The target is D-alanyl-D-alanine dipeptidase, a bacterial enzyme.

Target sequence: MKRAWLLLLITALAAWAEPPPVVRDAQAPAVRELVDLASMDAGFRFDLRYATPDNFVHATLYPVAKAYLHRNTAKALGEVQHDLAAQGLGLKIFDAYRPLSVQQRMWDLVHDDRYVSNPAINAGRHTRGTAVDLTLVDRDGKELPMPTPFDDFTEKAHRDAPGIPADAARNSKLLETTMIKHGFLPYPFEWWHFDYRDWKKHPPLDVPLDKLP

Starting binder sequence: MSEELTEEELIREARRDYVNDILDFIEERNPDFKDKVDEIREEFKDGEIDFEEALKAIQALIREVLEAEEEEE

The two are predicted to dock like this:
Amino acid sequence: MKRAWLLLLITALAAWAEPPPVVRDAQAPAVRELVDLASMDAGFRFDLRYATPDNFVHATLYPVAKAYLHRNTAKALGEVQHDLAAQGLGLKIFDAYRPLSVQQRMWDLVHDDRYVSNPAINAGRHTRGTAVDLTLVDRDGKELPMPTPFDDFTEKAHRDAPGIPADAARNSKLLETTMIKHGFLPYPFEWWHFDYRDWKKHPPLDVPLDKLP
Amino acid sequence: MSEELTEEELIREARRDYVNDILDFIEERNPDFKDKVDEIREEFKDGEIDFEEALKAIQALIREVLEAEEEEE
Repeated sequence: MKRAWLLLLITALAAWAEPPPVVRDAQAPAVRELVDLASMDAGFRFDLRYATPDNFVHATLYPVAKAYLHRNTAKALGEVQHDLAAQGLGLKIFDAYRPLSVQQRMWDLVHDDRYVSNPAINAGRHTRGTAVDLTLVDRDGKELPMPTPFDDFTEKAHRDAPGIPADAARNSKLLETTMIKHGFLPYPFEWWHFDYRDWKKHPPLDVPLDKLP
Repeated sequence: MSEELTEEELIREARRDYVNDILDFIEERNPDFKDKVDEIREEFKDGEIDFEEALKAIQALIREVLEAEEEEE
């Protein structure tokens, strides 16, 4: 009886402690949940830096300039865009779904968790299609002033950083409050980065952007 | 009693949810680190550390977890 209880306890702990597997099959149900943001006709603008060499690692990381998100995240982002449009504003997307192999390449190139999340612990949120990097634009698509440019990893990019001009601080707060009203969670070190609240429910993915529909 | 949260209250709740989600994820996969997870959770809850400091503590905890895995291999 005591030995049977010990075996059951050890088995139970081991079973539920394992991380979810990475999905690499382009035909898997989890991959079919990804939505091409451009196809939504929501009015999103795009500046997909990792599809160009103009980024902090100085390398083109994506074979195509496309932005995908899990359908739940994409729907919530469309609601943010709708609310902003009522104010004469909109969103410009810098990054969205990032294949795990790309996250790993960024880590291998930089190897510094101040700049790139180490994928070993949780595979990152971008790899699940539940994270987005973005900014505010006006009606003409011009970026509003923000605390820093995208991918500026100085402390000025951290939320509530001191010494930020009043208009940039106000715009960053408007982005944060509008995003959180629709279920997004703010990342402390990057004013542009948000996770959708259901991120733990979705596996990390490793399907190249040019293999998605 | 207010029926609506202020912007400040919404931000505070979302930031708390972010911190707790990460801590819960770490604890679920690494139950031996429960005491360190609980310490960060309580310090943040009590206002002893702020949102930025909480993530720095989480990053330090993640490095400890990964180092422990390497030693076991």

All structures and binding outcomes described here come from a predictive model, and none has been measured.

The first variant makes the binder substitutions I11G, A14V, D21L and R29M. I11 rests against target K173, E176, T177 and I180, A14 meets I180, D21 forms a salt bridge with target K200, and R29 only grazes the target. The calculation strongly disfavors this variant and finds no reliable pose. Losing both a hydrophobic side chain and a charge pair could explain this, though no substitution is isolated.

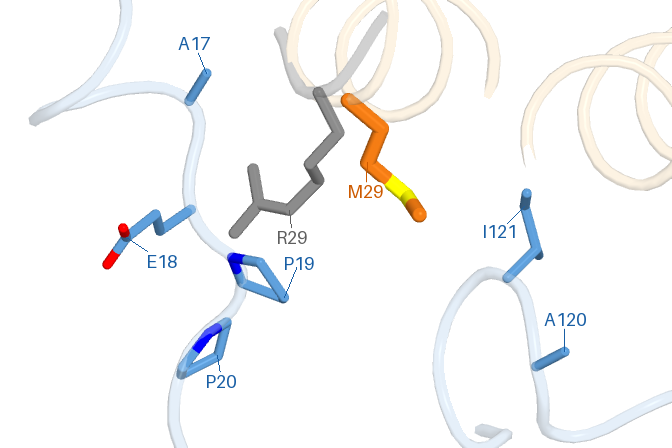
R29M near target E18, P19 and I121, overlaid on the earlier pose, with the old side chain gray, the new one orange and target residues blue. Dashes in these pictures mark polar contacts in a single prediction; a bond that most other predictions lack is treated as absent in the text.

Next come F51Y, E52I, K56E and R63M in binder helix 3. F51 lies on target P186, Y187 and P188, E52 hydrogen-bonds to target H158, K56 leans on target F189, and R63 pairs with target D113. The variant is predicted to bind far worse. Y51 gains a hydrogen bond to the P186 backbone and I52 contacts H158, P188 and F189, but E56 and M63 hold no lasting contact. The lost interactions may outweigh the gains.

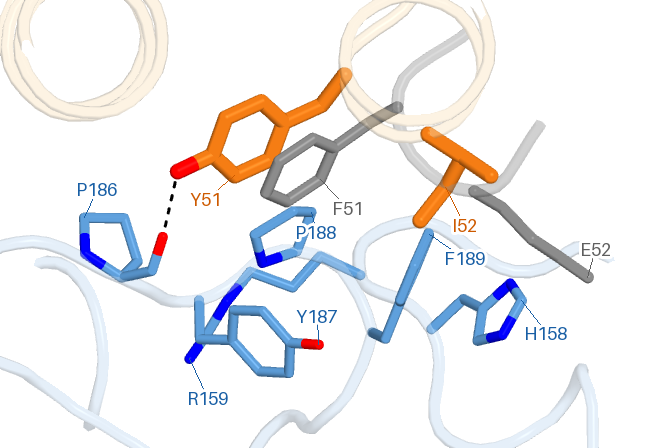
F51Y and E52I with target H158, P186, P188 and F189.

Another variant combines D17M, Y18L, R29H and F51L. Binder D17 and R29 are peripheral, while Y18 covers target L185, Y187 and P188, and F51 covers P186 through P188. The predicted effect is strongly negative, with no dependable binding geometry. Leucine may be a poor stand-in for either ring, but the causes cannot be separated.

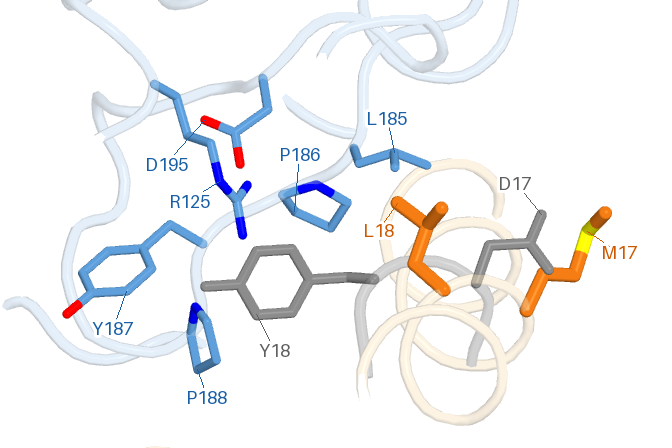
Y18L and D17M near target L185 through P188, overlaid on the earlier pose.

F25E, F51Y, L55V and R63H follow. Binder F25 contacts target N122, W199 and K200, F51 and L55 share the target loop around P188, and R63 bridges to D113. The result is inferior by the score. E25 retains only W199, V55 loses Y187, Y51 again bonds to the P186 backbone, and H63 makes a hydrogen bond in place of the salt bridge. Thinner packing and the lost charge pair are plausible costs.

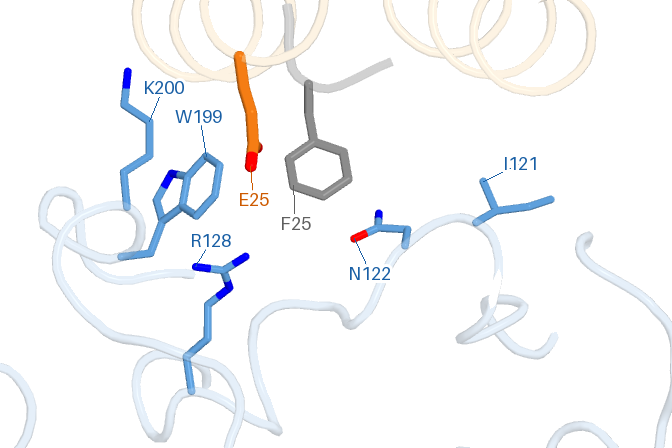
F25E with target N122, W199 and K200.

R15Q is tested alone. Binder R15 lies against target R159 and forms salt bridges with target D160 and E176. The substitution is predicted to diminish binding sharply, and the model cannot place the binder with confidence. Glutamine is polar but shorter and uncharged, so this acidic site probably needs the charge or reach of arginine.

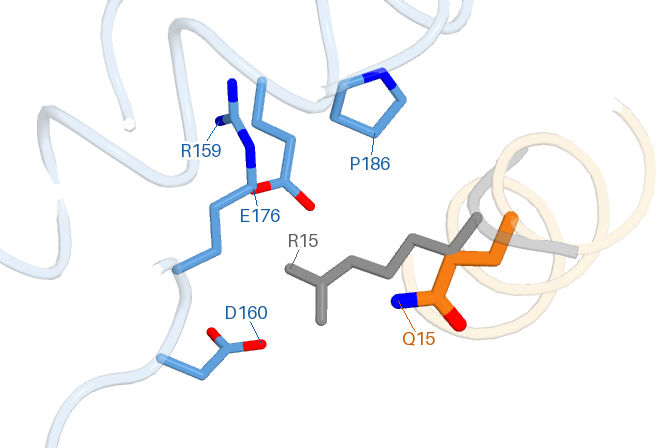
R15Q with target R159, D160 and E176.

The next set is A14E, Y18W, F25L and K56Q. In the baseline, binder A14 touches target I180, Y18 sits by L185 and P188, F25 by W199, and K56 by F189. This combination is heavily disfavored by the calculation, and its pose is uncertain. A charge beside hydrophobic I180 or extra bulk at position 18 could be responsible.

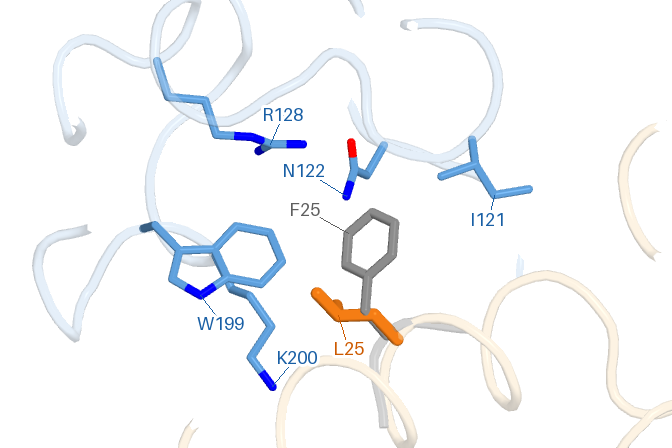
F25L near target N122, W199 and K200, overlaid on the earlier pose.

R15L puts a hydrophobic side chain in place of the binder arginine that pairs with target D160 and E176. Predicted binding is much worse. The pose shifts, bringing L15 onto target L185 and binder Y18 to target R125 and D195, while binder F25 leaves N122 and W199. Together with R15Q, this suggests that the salt bridges hold the helix in register.

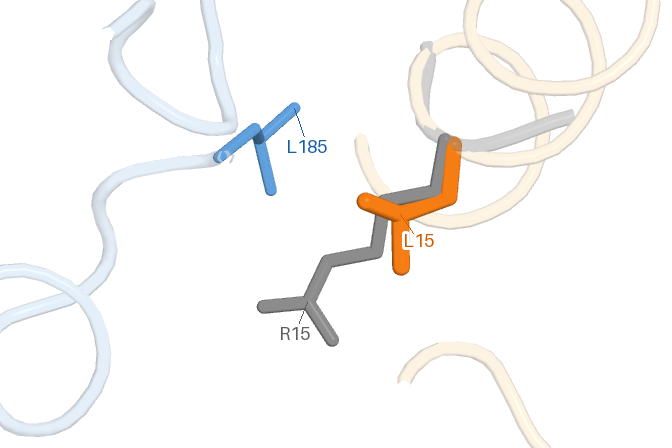
R15L with target L185, with the old binder overlaid on the new pose.

L10Q, I11W, F25W and R63Q are made together. Binder L10 brushes target I180 and K181, I11 sits on the target helix bearing T177, F25 contacts W199, and R63 pairs with D113. By the score, the variant is far inferior. It docks differently, with Q10 at target K201, W11 at G183, L185 and R197, W25 at F189 and Q63 at P162. The tryptophans may be too large for the original arrangement.

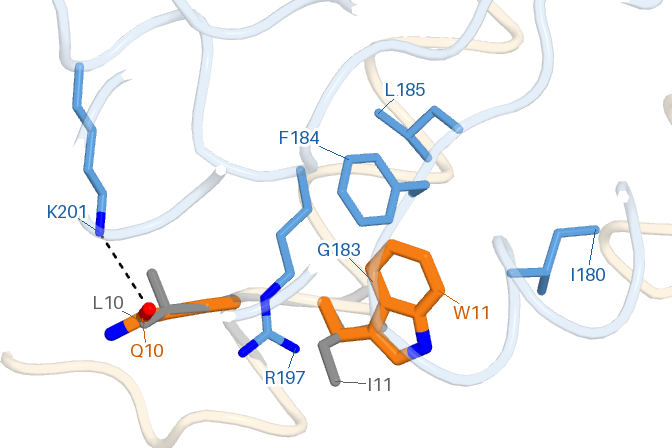
I11W and L10Q with target L185, R197 and K201, with the old binder overlaid on the new pose.

Y18A removes the binder ring that lies across target L185, Y187 and P188. The variant is predicted to bind better and becomes the baseline. The pose shifts so that A18 sits on target P186 and P188, and binder I22 gains Y187, P188 and F189, although I11 loses K173 and E176. Tyrosine probably acted as a spacer, keeping the helix from settling against this loop.

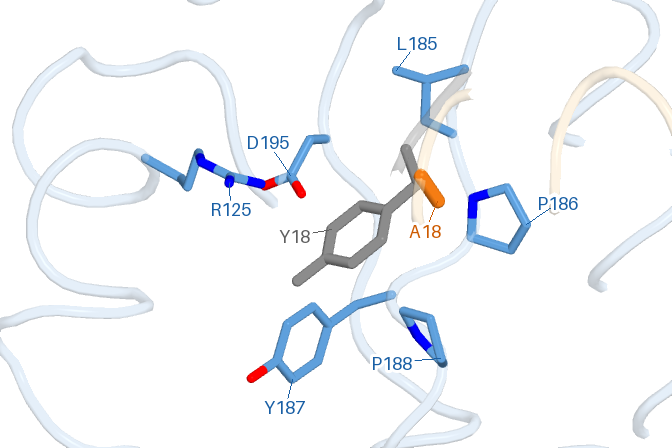
Y18A with target L185, P186, Y187 and P188.

On this baseline come A14K, R15E, I26V and R29Y. Binder A14 now contacts target I180 and P186, R15 still bridges D160 and E176, and I26 and R29 have no regular partner. The predicted effect is large and negative, and no trustworthy pose emerges. A glutamate facing acidic residues is a likely cause, though lysine may also crowd position 14.

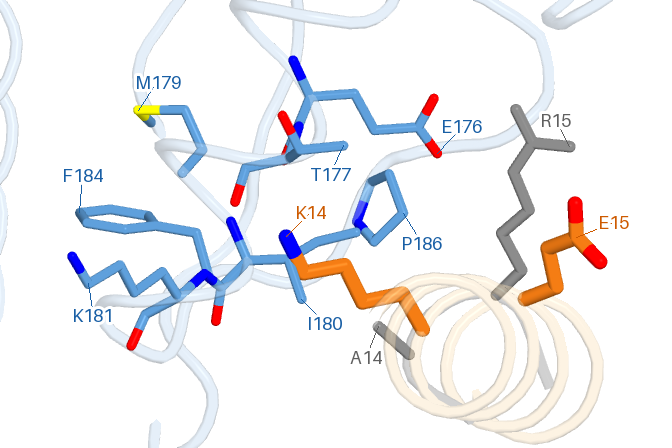
R15E and A14K near target E176, I180 and P186, overlaid on the earlier pose.

A18K, D24Y, F25W and I26L all fall in binder helix 1. A18 nestles against target P186 and P188, D24 skims K200, F25 touches A120, and I26 makes no stable contact. The set is predicted to diminish binding greatly, leaving the placement unresolved. A long, charged lysine may undo the close approach that alanine allows, although it is not tested alone.

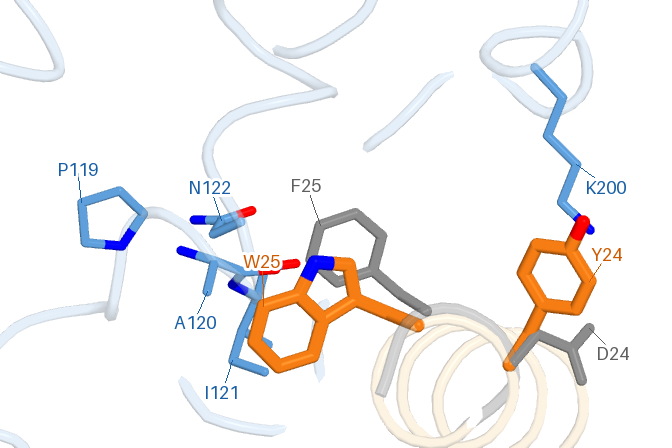
F25W and D24Y near target A120, I121 and K200, overlaid on the earlier pose.

The following variant carries E7K, R15S, D17Q and L66F. Binder E7 meets target T177 and R15 pairs with D160 and E176, while D17 only grazes L185 and L66 has no consistent contact. The calculation disfavors it by a wide margin and offers no credible pose. Losing R15 may be enough to explain this, given the earlier single substitutions.

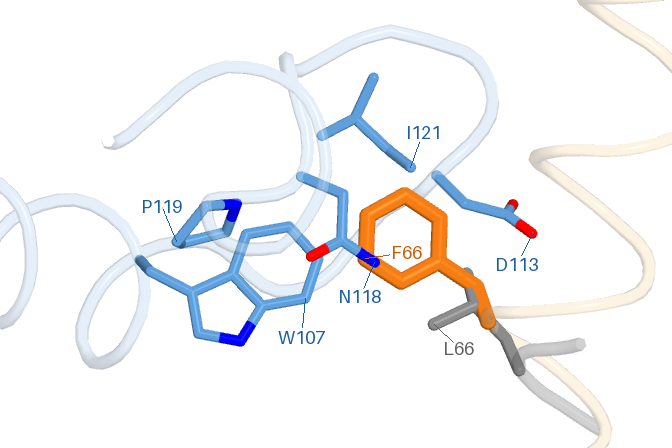
L66F near target W107, D113 and I121, overlaid on the earlier pose.

I11V slightly shortens the binder side chain resting on target T177 and I180. Predicted binding is essentially unchanged, and the baseline stays. V11 keeps the same partners, while a shift in pose takes binder F25 off target A120. Either branched hydrophobic residue appears adequate here.

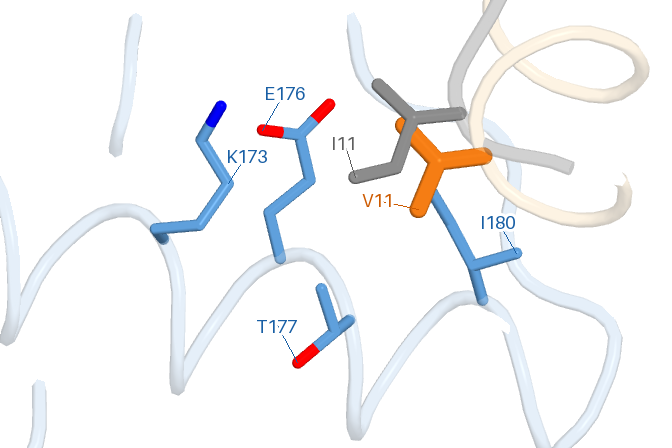
I11V with target T177 and I180.

L10G, D21R, F51Q and L55V come next. Binder L10 is at the edge of target I180, D21 hydrogen-bonds to W199 and pairs with K200, F51 contacts R159 and P188, and L55 contacts H158, P188 and F189. The variant is predicted to bind much worse, with no convincing pose. Arginine would be expected to repel K200, and glycine can destabilize a helix, but their shares are unknown.

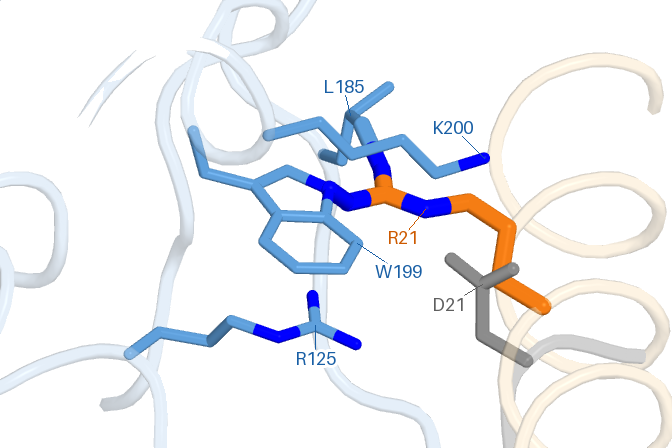
D21R with target R125, W199 and K200.

E7R reverses the charge of a binder residue that touches target T177. The result is greatly inferior by the score. The binder adopts a different pose, in which R7 forms salt bridges with target D160 and E176 and lies close to positively charged K173. The new arginine may compete for the site that R15 occupies in the baseline, drawing the helix out of register.

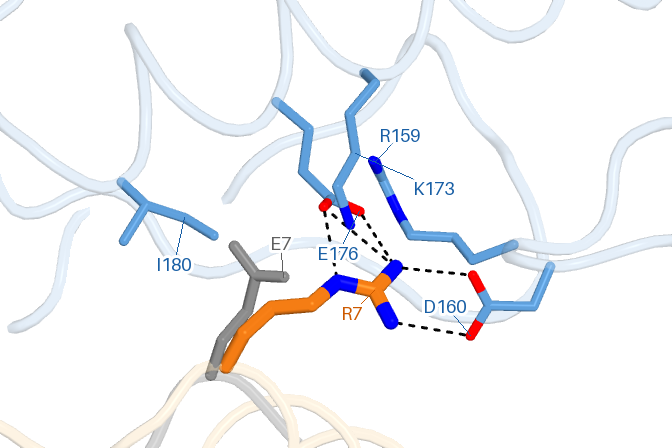
E7R with target D160, K173 and E176, with the old binder overlaid on the new pose.

R15Y places an aromatic ring where the binder arginine reaches target D160 and E176. The predicted effect is severely negative, and the pose is no longer well defined. As with glutamine and leucine, the missing positive charge is the simplest explanation, and bulk does not appear to compensate.

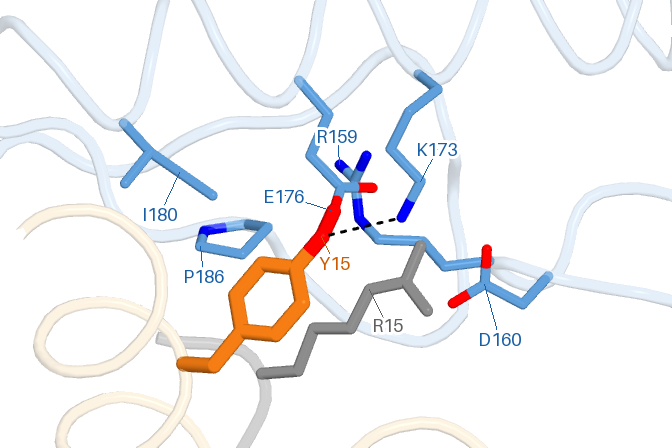
R15Y with target D160, K173 and E176.

S2P, L55V, Q59Y and I62K form another variant. Binder L55 lies on target H158, P188 and F189, Q59 touches F189, and neither S2 nor I62 has a settled contact. The calculation favors this variant, and all its substitutions pass into the baseline. In a shifted pose, V55 keeps the same partners, Y59 spreads over target E155, H158 and F189, and binder I58 gains P188. K62 only skims the target, and P2 remains free. Broader packing by the tyrosine is a plausible reason, but no variant isolates it.

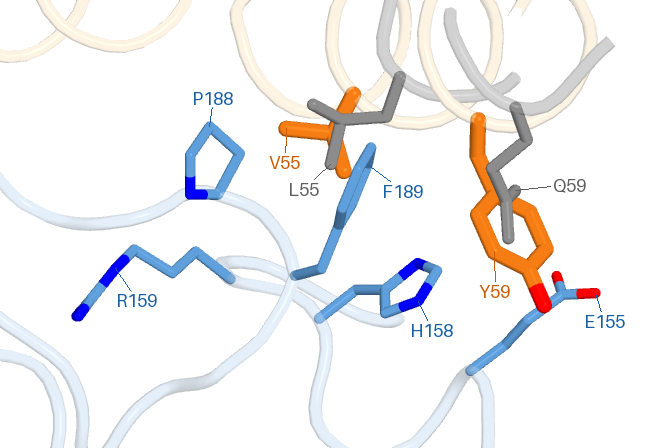
L55V and Q59Y with target E155, H158, P188 and F189.

A18S, F25M, F44Y and K45E are then applied. Binder A18 contacts target P186 and P188, F25 contacts I121 and N122, and F44 and K45 in helix 2 do not engage the target. The predicted effect is about neutral, so these substitutions are not kept. S18 preserves the packing and adds a hydrogen bond to the P186 backbone, M25 makes only glancing contact, and Y44 and E45 remain uninvolved. Serine seems small enough to fit, though gains and losses could be cancelling.

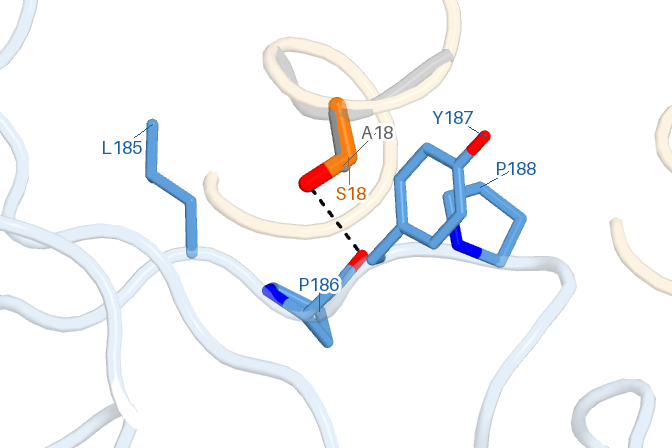
A18S with target P186, Y187 and P188.

The best design overall carries S2P, Y18A, L55V, Q59Y and I62K. It is predicted to bind far better than the starting binder, and its modelled interface is confident.

Final binder sequence: MPEELTEEELIREARRDAVNDILDFIEERNPDFKDKVDEIREEFKDGEIDFEEAVKAIYALKREVLEAEEEEE

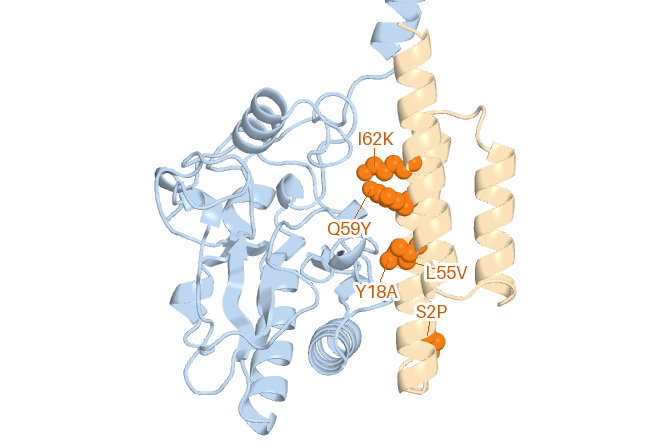
The final complex, with the target pale blue, the binder pale orange and the side chains that differ from the start as orange spheres.

The predictions favor a binder that sits close against the target stretch from P186 to F189. That calls for a small residue at binder position 18, alanine or possibly serine, with hydrophobic I22, V55 and I58 around target P188 and F189. Y59 extends this patch to target H158 and E155, although its support comes only from a combined variant. Against target T177 and I180, the favored arrangement is isoleucine or valine at binder position 11, next to a compact A14.

Charge pairing appears to set the register. Arginine at binder position 15, facing target D160 and E176, is the clearest requirement, since every replacement tried is strongly disfavored. Binder D21 complements target W199 and K200 and is worth keeping, though it is never changed alone. At the rim of the final model, binder F25 lies on target I121 and N122, and R29 pairs with target D113.

The calculations argue against a second arginine at binder position 7 and against bulk at position 18. Less certainly, they also discourage glycine or tryptophan at position 11, long charged residues at position 14, and a positive charge opposite target K200.